Nanobody mutants against Cas2

The starting design is a 121-residue nanobody that sits mainly against the strands of its target, the bacterial CRISPR-associated endoribonuclease Cas2.

Target sequence: MLVIVCYDVNTETREGRRRLRRVAKLCEATGQRVQKSVFECQIDLAQLETLERKLRAEIEETQDCLRIYRLPDTRGAEVREYGHFKAVDFEGPLVL

Starting design: EVQLLESGGGEVQPGGSLRLSCAASGFTISDYAISWYRQAPGKQREWVSVIMTLGSTSYAESVKGRFTISRDNAKNTLYLQMSSLRAEDTAVYYCAALRVFAEFGELSLYWGQGTLVTVKP

Predicted complex (target, then binder):
Amino acid sequence: MLVIVCYDVNTETREGRRRLRRVAKLCEATGQRVQKSVFECQIDLAQLETLERKLRAEIEETQDCLRIYRLPDTRGAEVREYGHFKAVDFEGPLVL
Amino acid sequence: EVQLLESGGGEVQPGGSLRLSCAASGFTISDYAISWYRQAPGKQREWVSVIMTLGSTSYAESVKGRFTISRDNAKNTLYLQMSSLRAEDTAVYYCAALRVFAEFGELSLYWGQGTLVTVKP
């Protein structure tokens, strides 16, 4: 399945810069970087669940944001979000 | 403004071939991961194939070796070459374009209207 991982890690601290490196490394092991903080992954459900668990363990949800977009067979894209993006978020979600 | 328009569907005998096209307007197809989906009557829509932003391709197991996804960036068009068609390939075929913009946290997802492929028994 096509999975898109988008993250925004707070790098104002040394700990944040470490989290960014670890998050990026997990994503690089699984997919291809298409933007600075966006990866495209072609993976199965088991690989997705493993990736999501590892990414959630690396981020700090009070400081960071993680979105995982999945295009399922039946309902269009599914979105899972951890933390909160600065821009307009999922108020206008995938309507499909 | 933004549109995906599928074409090339029709009736074909088992073992035959078809080439589907998906013409994009209002956005640049090479900035998106572009997919084919299909929906048979009374069934759920299923993923068929993807060409990812950087050009790698992947296929559903049921179509591997029979279908080939490609794109022509100059024509802003996605293709699905289908061969060795079977009755179970009968469906409405849709293209979909997906991109995520990190700076805005914004998803761009577009669907076409679909083109019908019928493989006669």

Numbering runs sequentially along each chain and follows no antibody scheme. The binder's CDR2 loop meets target Leu2, Gln32, Val34, Glu40 and Gln42. CDR3 covers target Ile4, Cys6, Tyr69 and Leu71 and forms backbone hydrogen bonds with Gln35 and Arg67, while the framework touches target Gln42, Leu71 and Thr74.

All structures and binding effects here are computed predictions, with no experimental measurements behind them. Each mutant is made by editing the template, meaning the best binder so far.

1. Problem: In CDR3, Leu98 touches target Ile4 and Leu71, while Val100 touches target Ile4, Cys6 and Tyr69. How is predicted binding affected by L98F/V100L? Solution: Negatively. The mutant cannot be placed reliably on the target. Both side chains grow, so crowding is plausible, but neither edit can be singled out.

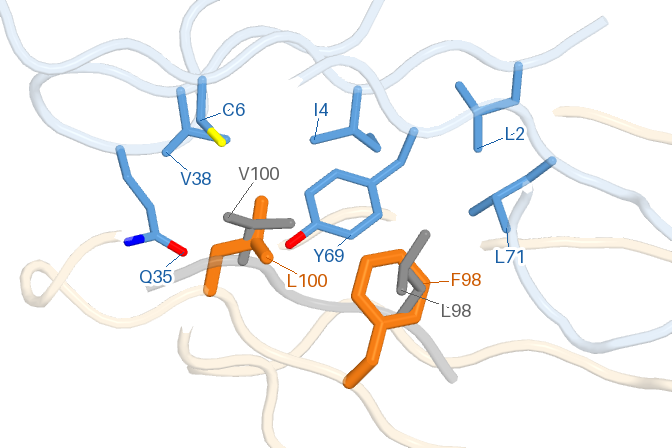
L98F/V100L near target Ile4, Cys6, Tyr69 and Leu71, with old side chains gray, new ones orange and target residues blue. In every panel, a dashed line is a polar contact in that particular model; the text follows the consensus of the predictions, so the two can differ.

2. Problem: Binder Val100 also has a backbone hydrogen bond with target Gln35. What is the expected affinity change for V100I alone? Solution: A decrease. No dependable pose emerges. Isoleucine is also hydrophobic and branched, but one carbon larger, which suggests a site with little spare room.

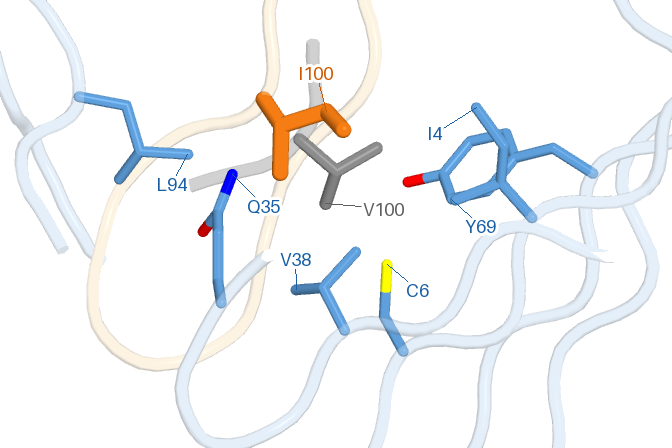
V100I among target Ile4, Cys6, Val38 and Tyr69.

3. Problem: In CDR3, Leu98 lies against target Ile4 and Leu71, and Ala102 has a backbone hydrogen bond with target Gln35. Does L98F/A102M sacrifice predicted binding strength? Solution: No, it is about preserved, and the template stays. Phe98 keeps leucine's partners, while Met102 trades the bond for contact with target Val38. Phenylalanine thus seems tolerable, at least in this pairing.

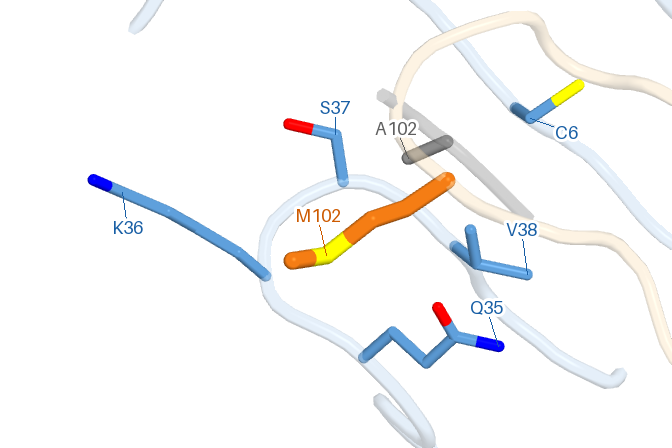
A102M beside target Gln35 and Val38.

4. Problem: In CDR3, Gly105 has a backbone hydrogen bond with target Arg67, and Leu109 rests on target Leu71. Determine whether G105P/L109E retains, exceeds or falls short of the template's predicted binding. Solution: It falls far short, with no trustworthy pose. Proline restricts the backbone and glutamate brings charge to a hydrophobic contact, so either could be responsible.

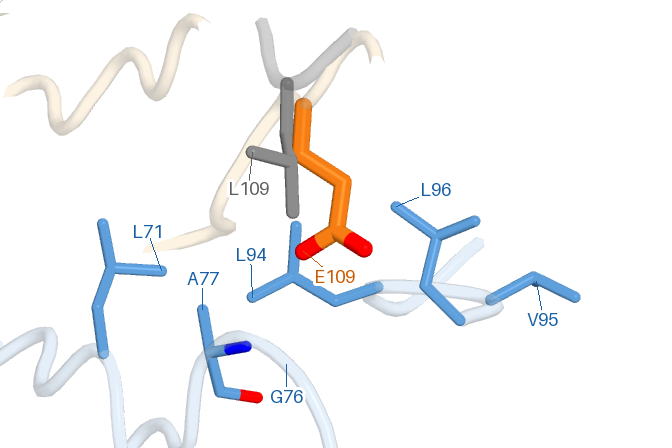
L109E laid onto the template's pose, near target Leu71 and Gly76.

5. Problem: Binder Gly105 offers target Arg67 only its backbone. How is predicted binding affected by G105M? Solution: Positively, and this mutant becomes the template. Met105 nestles among target Cys6, Tyr7, Cys65, Leu66, Arg67 and Phe85, with backbone hydrogen bonds to Arg67 and Tyr69. Binder Leu107 also gains a backbone bond to target Tyr69. The flexible, nonpolar side chain probably fills vacant space and steadies the loop against the strand.

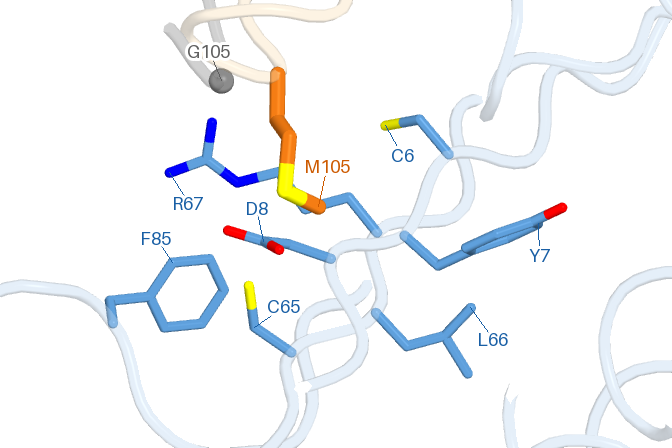
G105M among target Cys6, Tyr7, Cys65, Leu66, Arg67 and Phe85.

6. Problem: Binder Met105 now occupies the pocket around target Cys6 and Cys65. What is the expected affinity change for M105P? Solution: A decrease. Pro105 touches only target Arg67 and Val88, and the backbone bonds from binder positions 105 and 107 disappear. Proline's short reach and missing amide hydrogen are likely causes.

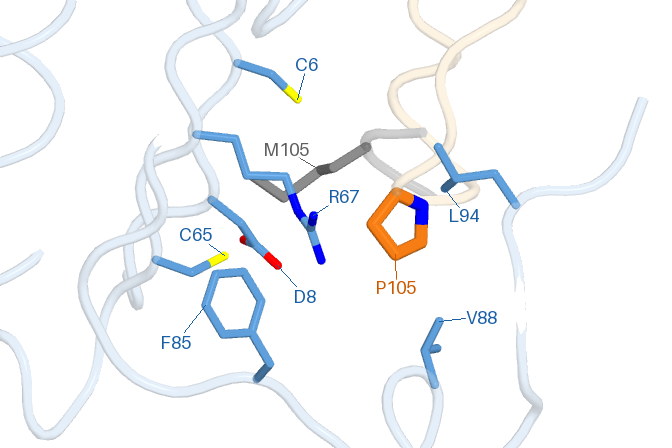
M105P near target Cys6, Arg67 and Val88.

7. Problem: In the template's CDR3, Leu98 contacts target Ile4, and Phe101 grazes target Gln35. Does L98A/F101D sacrifice predicted binding strength? Solution: No, it improves, and both edits enter the template. Ala98 contacts target Leu71, while Asp101 remains marginal to the interface. Less bulk may help the loop settle, or aspartate may suit an exposed spot, but the contacts do not decide the matter.

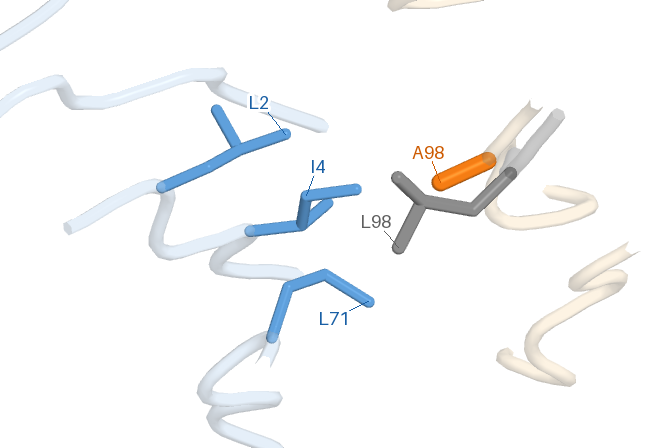
L98A beside target Leu2, Ile4 and Leu71.

8. Problem: Leu54 in CDR2 leans on target Gln32, and Arg99 in CDR3 brushes target Gln35. Determine whether L54N/R99N retains, exceeds or falls short of the template's modelled binding. Solution: It falls far short. Asn54 keeps the contact with target Gln32 and adds a hydrogen bond, but binder Ser56 loses its own bond there. Losing leucine's nonpolar surface or arginine's charge may matter more than this exchange.

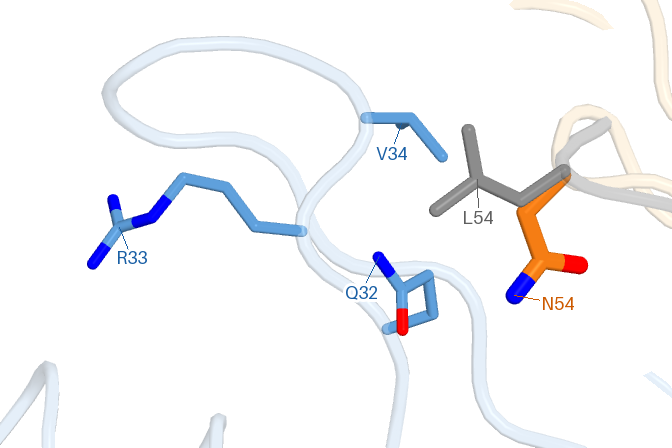
L54N beside target Gln32, Arg33 and Val34.

9. Problem: Binder Asp101 skims target Gln35, while Met105 fills the pocket by target Cys6. How is predicted binding affected by D101I/M105V? Solution: Very negatively. Ile101 finds no lasting partner. Val105 keeps the backbone bonds but no longer reaches target Tyr7, Cys65 or Leu66. An underfilled pocket is a reasonable explanation, though removing the aspartate may contribute.

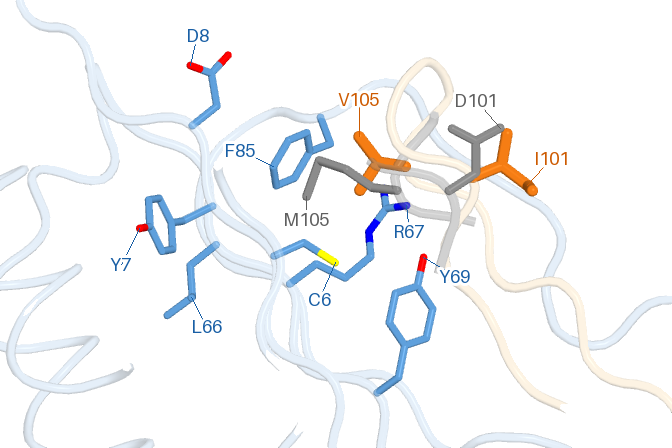
D101I/M105V with target Cys6, Tyr7, Leu66 and Arg67.

10. Problem: Ala33 in CDR1 scarcely reaches target Leu2 and Glu40, and Leu54 in CDR2 rests on target Gln32. What is the expected affinity change for A33P/L54S? Solution: A large decrease. Pro33 sits more firmly against alanine's partners, and Ser54 still meets target Gln32. Despite some gains elsewhere, binder Ser56 and Ala102 lose their hydrogen bonds, and Val100 leaves target Tyr69, suggesting a disturbance across the interface.

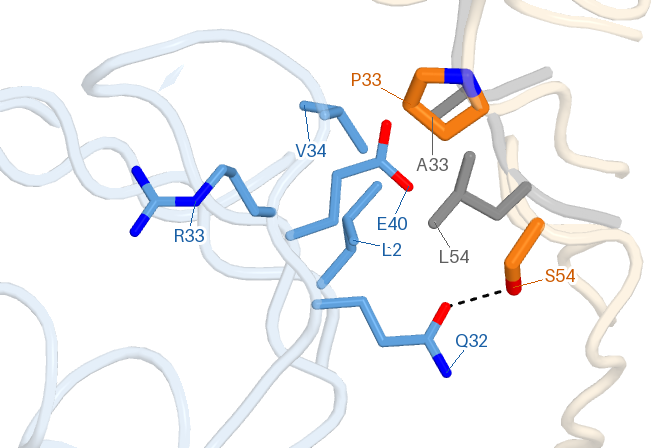
A33P/L54S near target Leu2, Gln32 and Glu40.

11. Problem: Ser58 in CDR2 contacts target Gln42, and Phe104 in CDR3 grazes target Arg67. Does S58Y/F104T sacrifice predicted binding strength? Solution: No, it improves, and the template takes both edits. Each position keeps its partner. Binder Met52 shifts from target Gln42 to Gln32, and Met105 loses target Phe85. Tyrosine may cover the glutamine more fully, or threonine may reduce exposed hydrophobic surface; their effects are not separated.

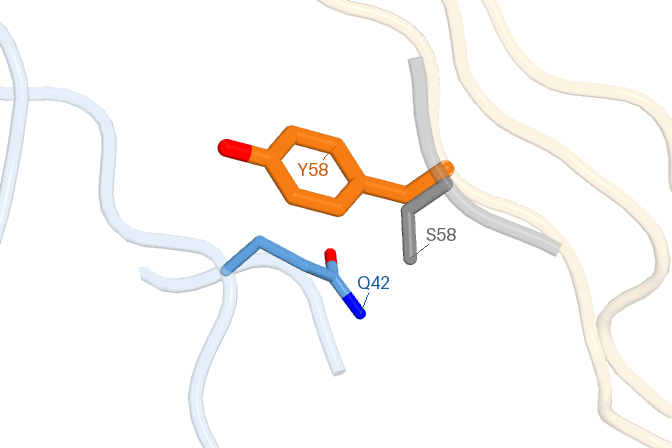
S58Y beside target Gln42.

12. Problem: In CDR3, Met105 sits against target Cys6, Tyr7 and Cys65 through Arg67, and Tyr110 touches target Leu96. Determine whether M105G/Y110N retains, exceeds or falls short of the template's predicted binding. Solution: It falls far short, and its placement is uncertain. Undoing the favorable G105M edit probably empties the pocket, and losing the aromatic ring may add to the cost.

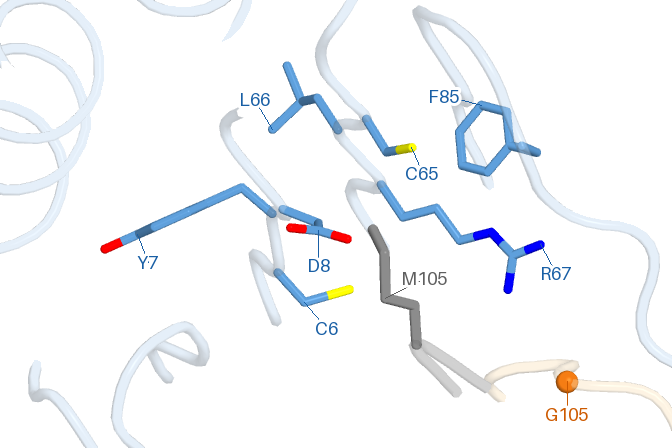
M105G laid onto the template's pose, near target Cys6, Cys65 and Arg67.

13. Problem: Val50 in CDR2 only brushes target Leu2 and Gln42. How is predicted binding affected by V50T? Solution: It isn't, really, so the template is unchanged. Thr50 makes no persistent target contact, and binder Met105 regains target Phe85. A similarly sized replacement at a marginal contact probably disturbs little.

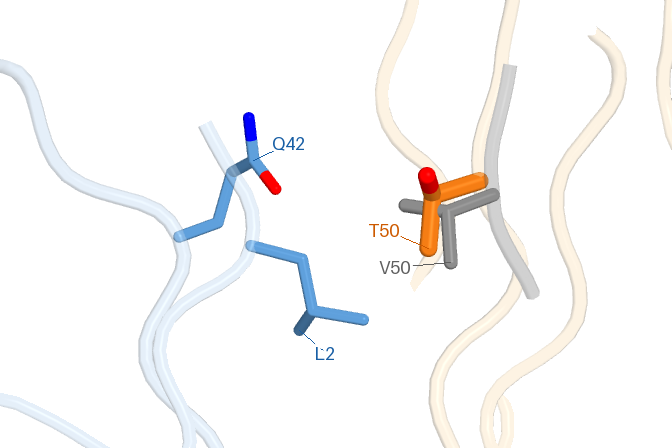
V50T near target Leu2 and Gln42.

14. Problem: Thr53 in CDR2 touches target Val34 and hydrogen-bonds to target Glu40 through both backbone and side chain. What is the expected affinity change for T53R? Solution: A decrease. Arg53 keeps the packing and backbone bond but loses the side-chain bond. Threonine's well-placed hydroxyl apparently suits the glutamate better than a long, positively charged chain.

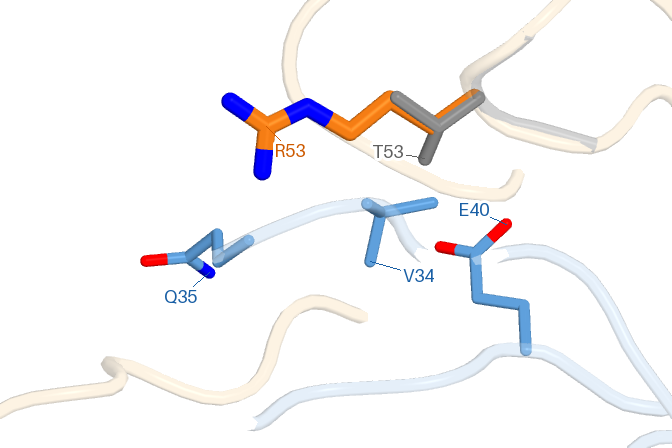
T53R beside target Val34 and Glu40.

15. Problem: Binder Met52 contacts target Leu2, Gln32 and Glu40, while binder Val100 sits among target Ile4, Cys6, Val38 and Tyr69. Does M52K/V100W sacrifice predicted binding strength? Solution: Yes, severely, and no reliable pose remains. Crowding by tryptophan would fit the other enlargements of Val100, although partly burying lysine's charge could also hurt.

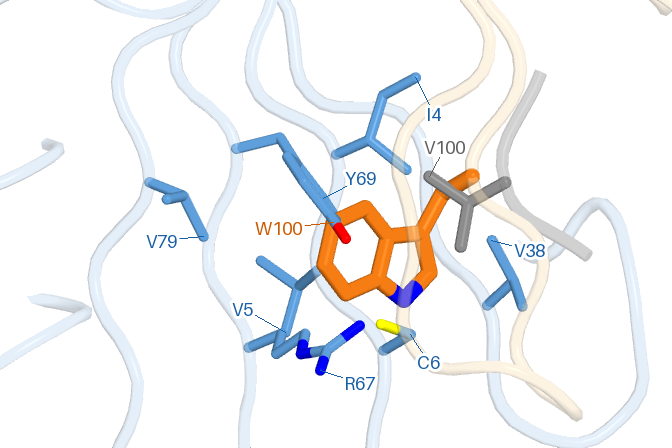
V100W laid onto the template's pose, among target Ile4, Cys6, Val38 and Tyr69.

16. Problem: Glu106 in CDR3 forms a salt bridge with target Arg67. Determine whether E106R retains, exceeds or falls short of the template's computed binding. Solution: It roughly retains it, and the template stays. Arg106 only skims target Arg67 and Tyr69. The bridge seems to contribute little, perhaps because water competes for both charges.

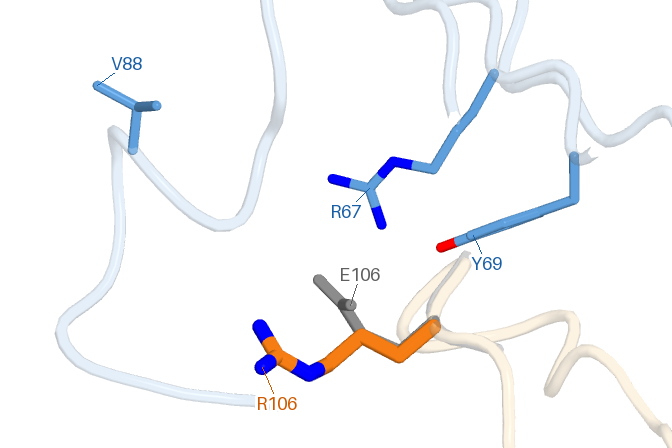
E106R near target Arg67 and Tyr69.

17. Problem: Ser56 in CDR2 hydrogen-bonds to target Gln32, and Tyr110 in CDR3 rests on target Leu96. How is predicted binding affected by S56K/Y110F? Solution: Hardly at all, and neither edit is kept. Lys56 just grazes target Gln32, Phe110 has no steady partner, and binder Met105 regains target Phe85. The old contacts appear dispensable, unless that gain offsets their loss.

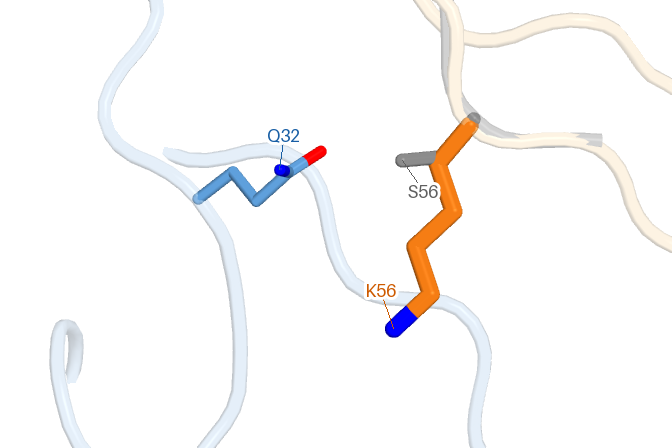
S56K beside target Gln32.

18. Problem: Binder Glu106 still pairs with target Arg67. What is the expected affinity change for E106Y? Solution: None to speak of, so glutamate stays. Tyr106 lies against target Arg67, Val88 and Gly92. With acidic, basic and aromatic residues faring alike, this position looks permissive.

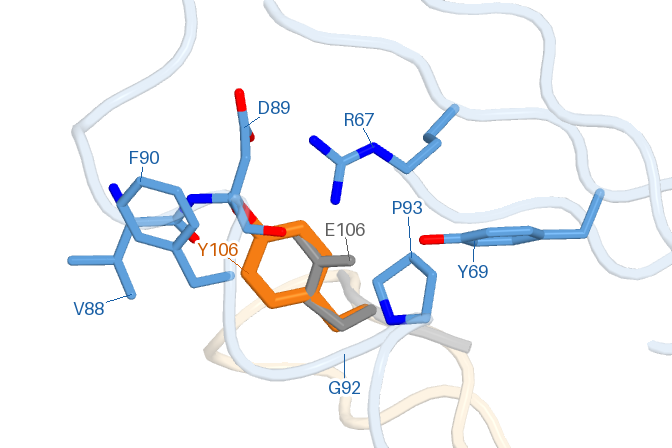
E106Y near target Arg67, Val88 and Gly92.

19. Problem: Leu109 in CDR3 nestles against target Leu71 and Gly76. Does L109G sacrifice predicted binding strength? Solution: Yes, a great deal, and the mutant cannot be positioned with confidence. Glycine removes the hydrophobic side chain and may loosen the loop. A need for nonpolar packing here would also fit the result for G105P/L109E.

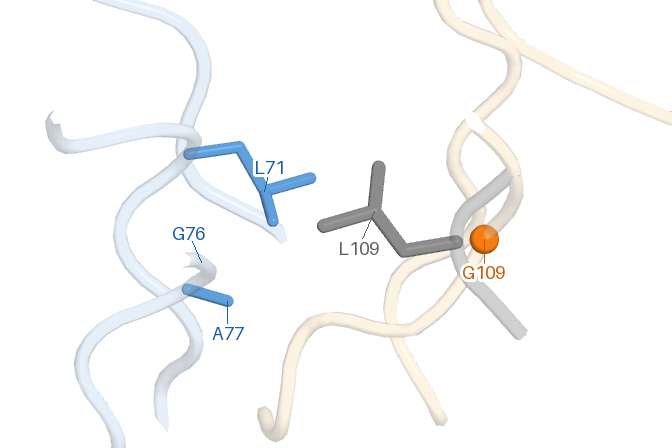
L109G laid onto the template's pose, near target Leu71, Gly76 and Ala77.

The best design overall is mutant 11, which carries S58Y/L98A/F101D/F104T/G105M relative to the start. It is predicted to bind far better than the starting design, and its interface is modelled with confidence.

Final design: EVQLLESGGGEVQPGGSLRLSCAASGFTISDYAISWYRQAPGKQREWVSVIMTLGSTYYAESVKGRFTISRDNAKNTLYLQMSSLRAEDTAVYYCAAARVDAETMELSLYWGQGTLVTVKP

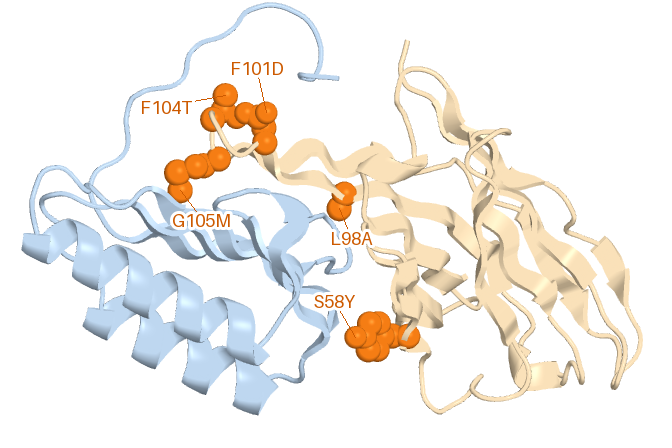
The whole final complex, with the target pale blue, the binder pale orange and side chains that differ from the start as orange spheres.

Against this face of Cas2, the predictions favor a CDR3 with well-fitted hydrophobic side chains and backbone hydrogen bonds to target Gln35, Arg67 and Tyr69. Binder position 105 does best with a long, flexible methionine reaching toward target Cys6, Tyr7, Cys65 and Leu66. Position 100 favors compact valine beside target Ile4, and position 109 favors leucine against target Leu71. In CDR2, position 53 favors threonine, whose hydroxyl bonds to target Glu40. A single-edit mutant supports each of these preferences.

The predictions also favor binder Ala98 with Asp101, and Tyr58 with Thr104, but only as tested pairs. Keeping binder Leu54 and Met52 is prudent, though that evidence also comes from paired edits. Position 106 accepts varied chemistry, and positions 50, 56 and 110 tolerate V50T and S56K/Y110F. The edits to avoid are those that enlarge Val100, shorten Met105 or turn it into proline, remove the hydroxyl of Thr53, or strip away the nonpolar side chain of Leu109.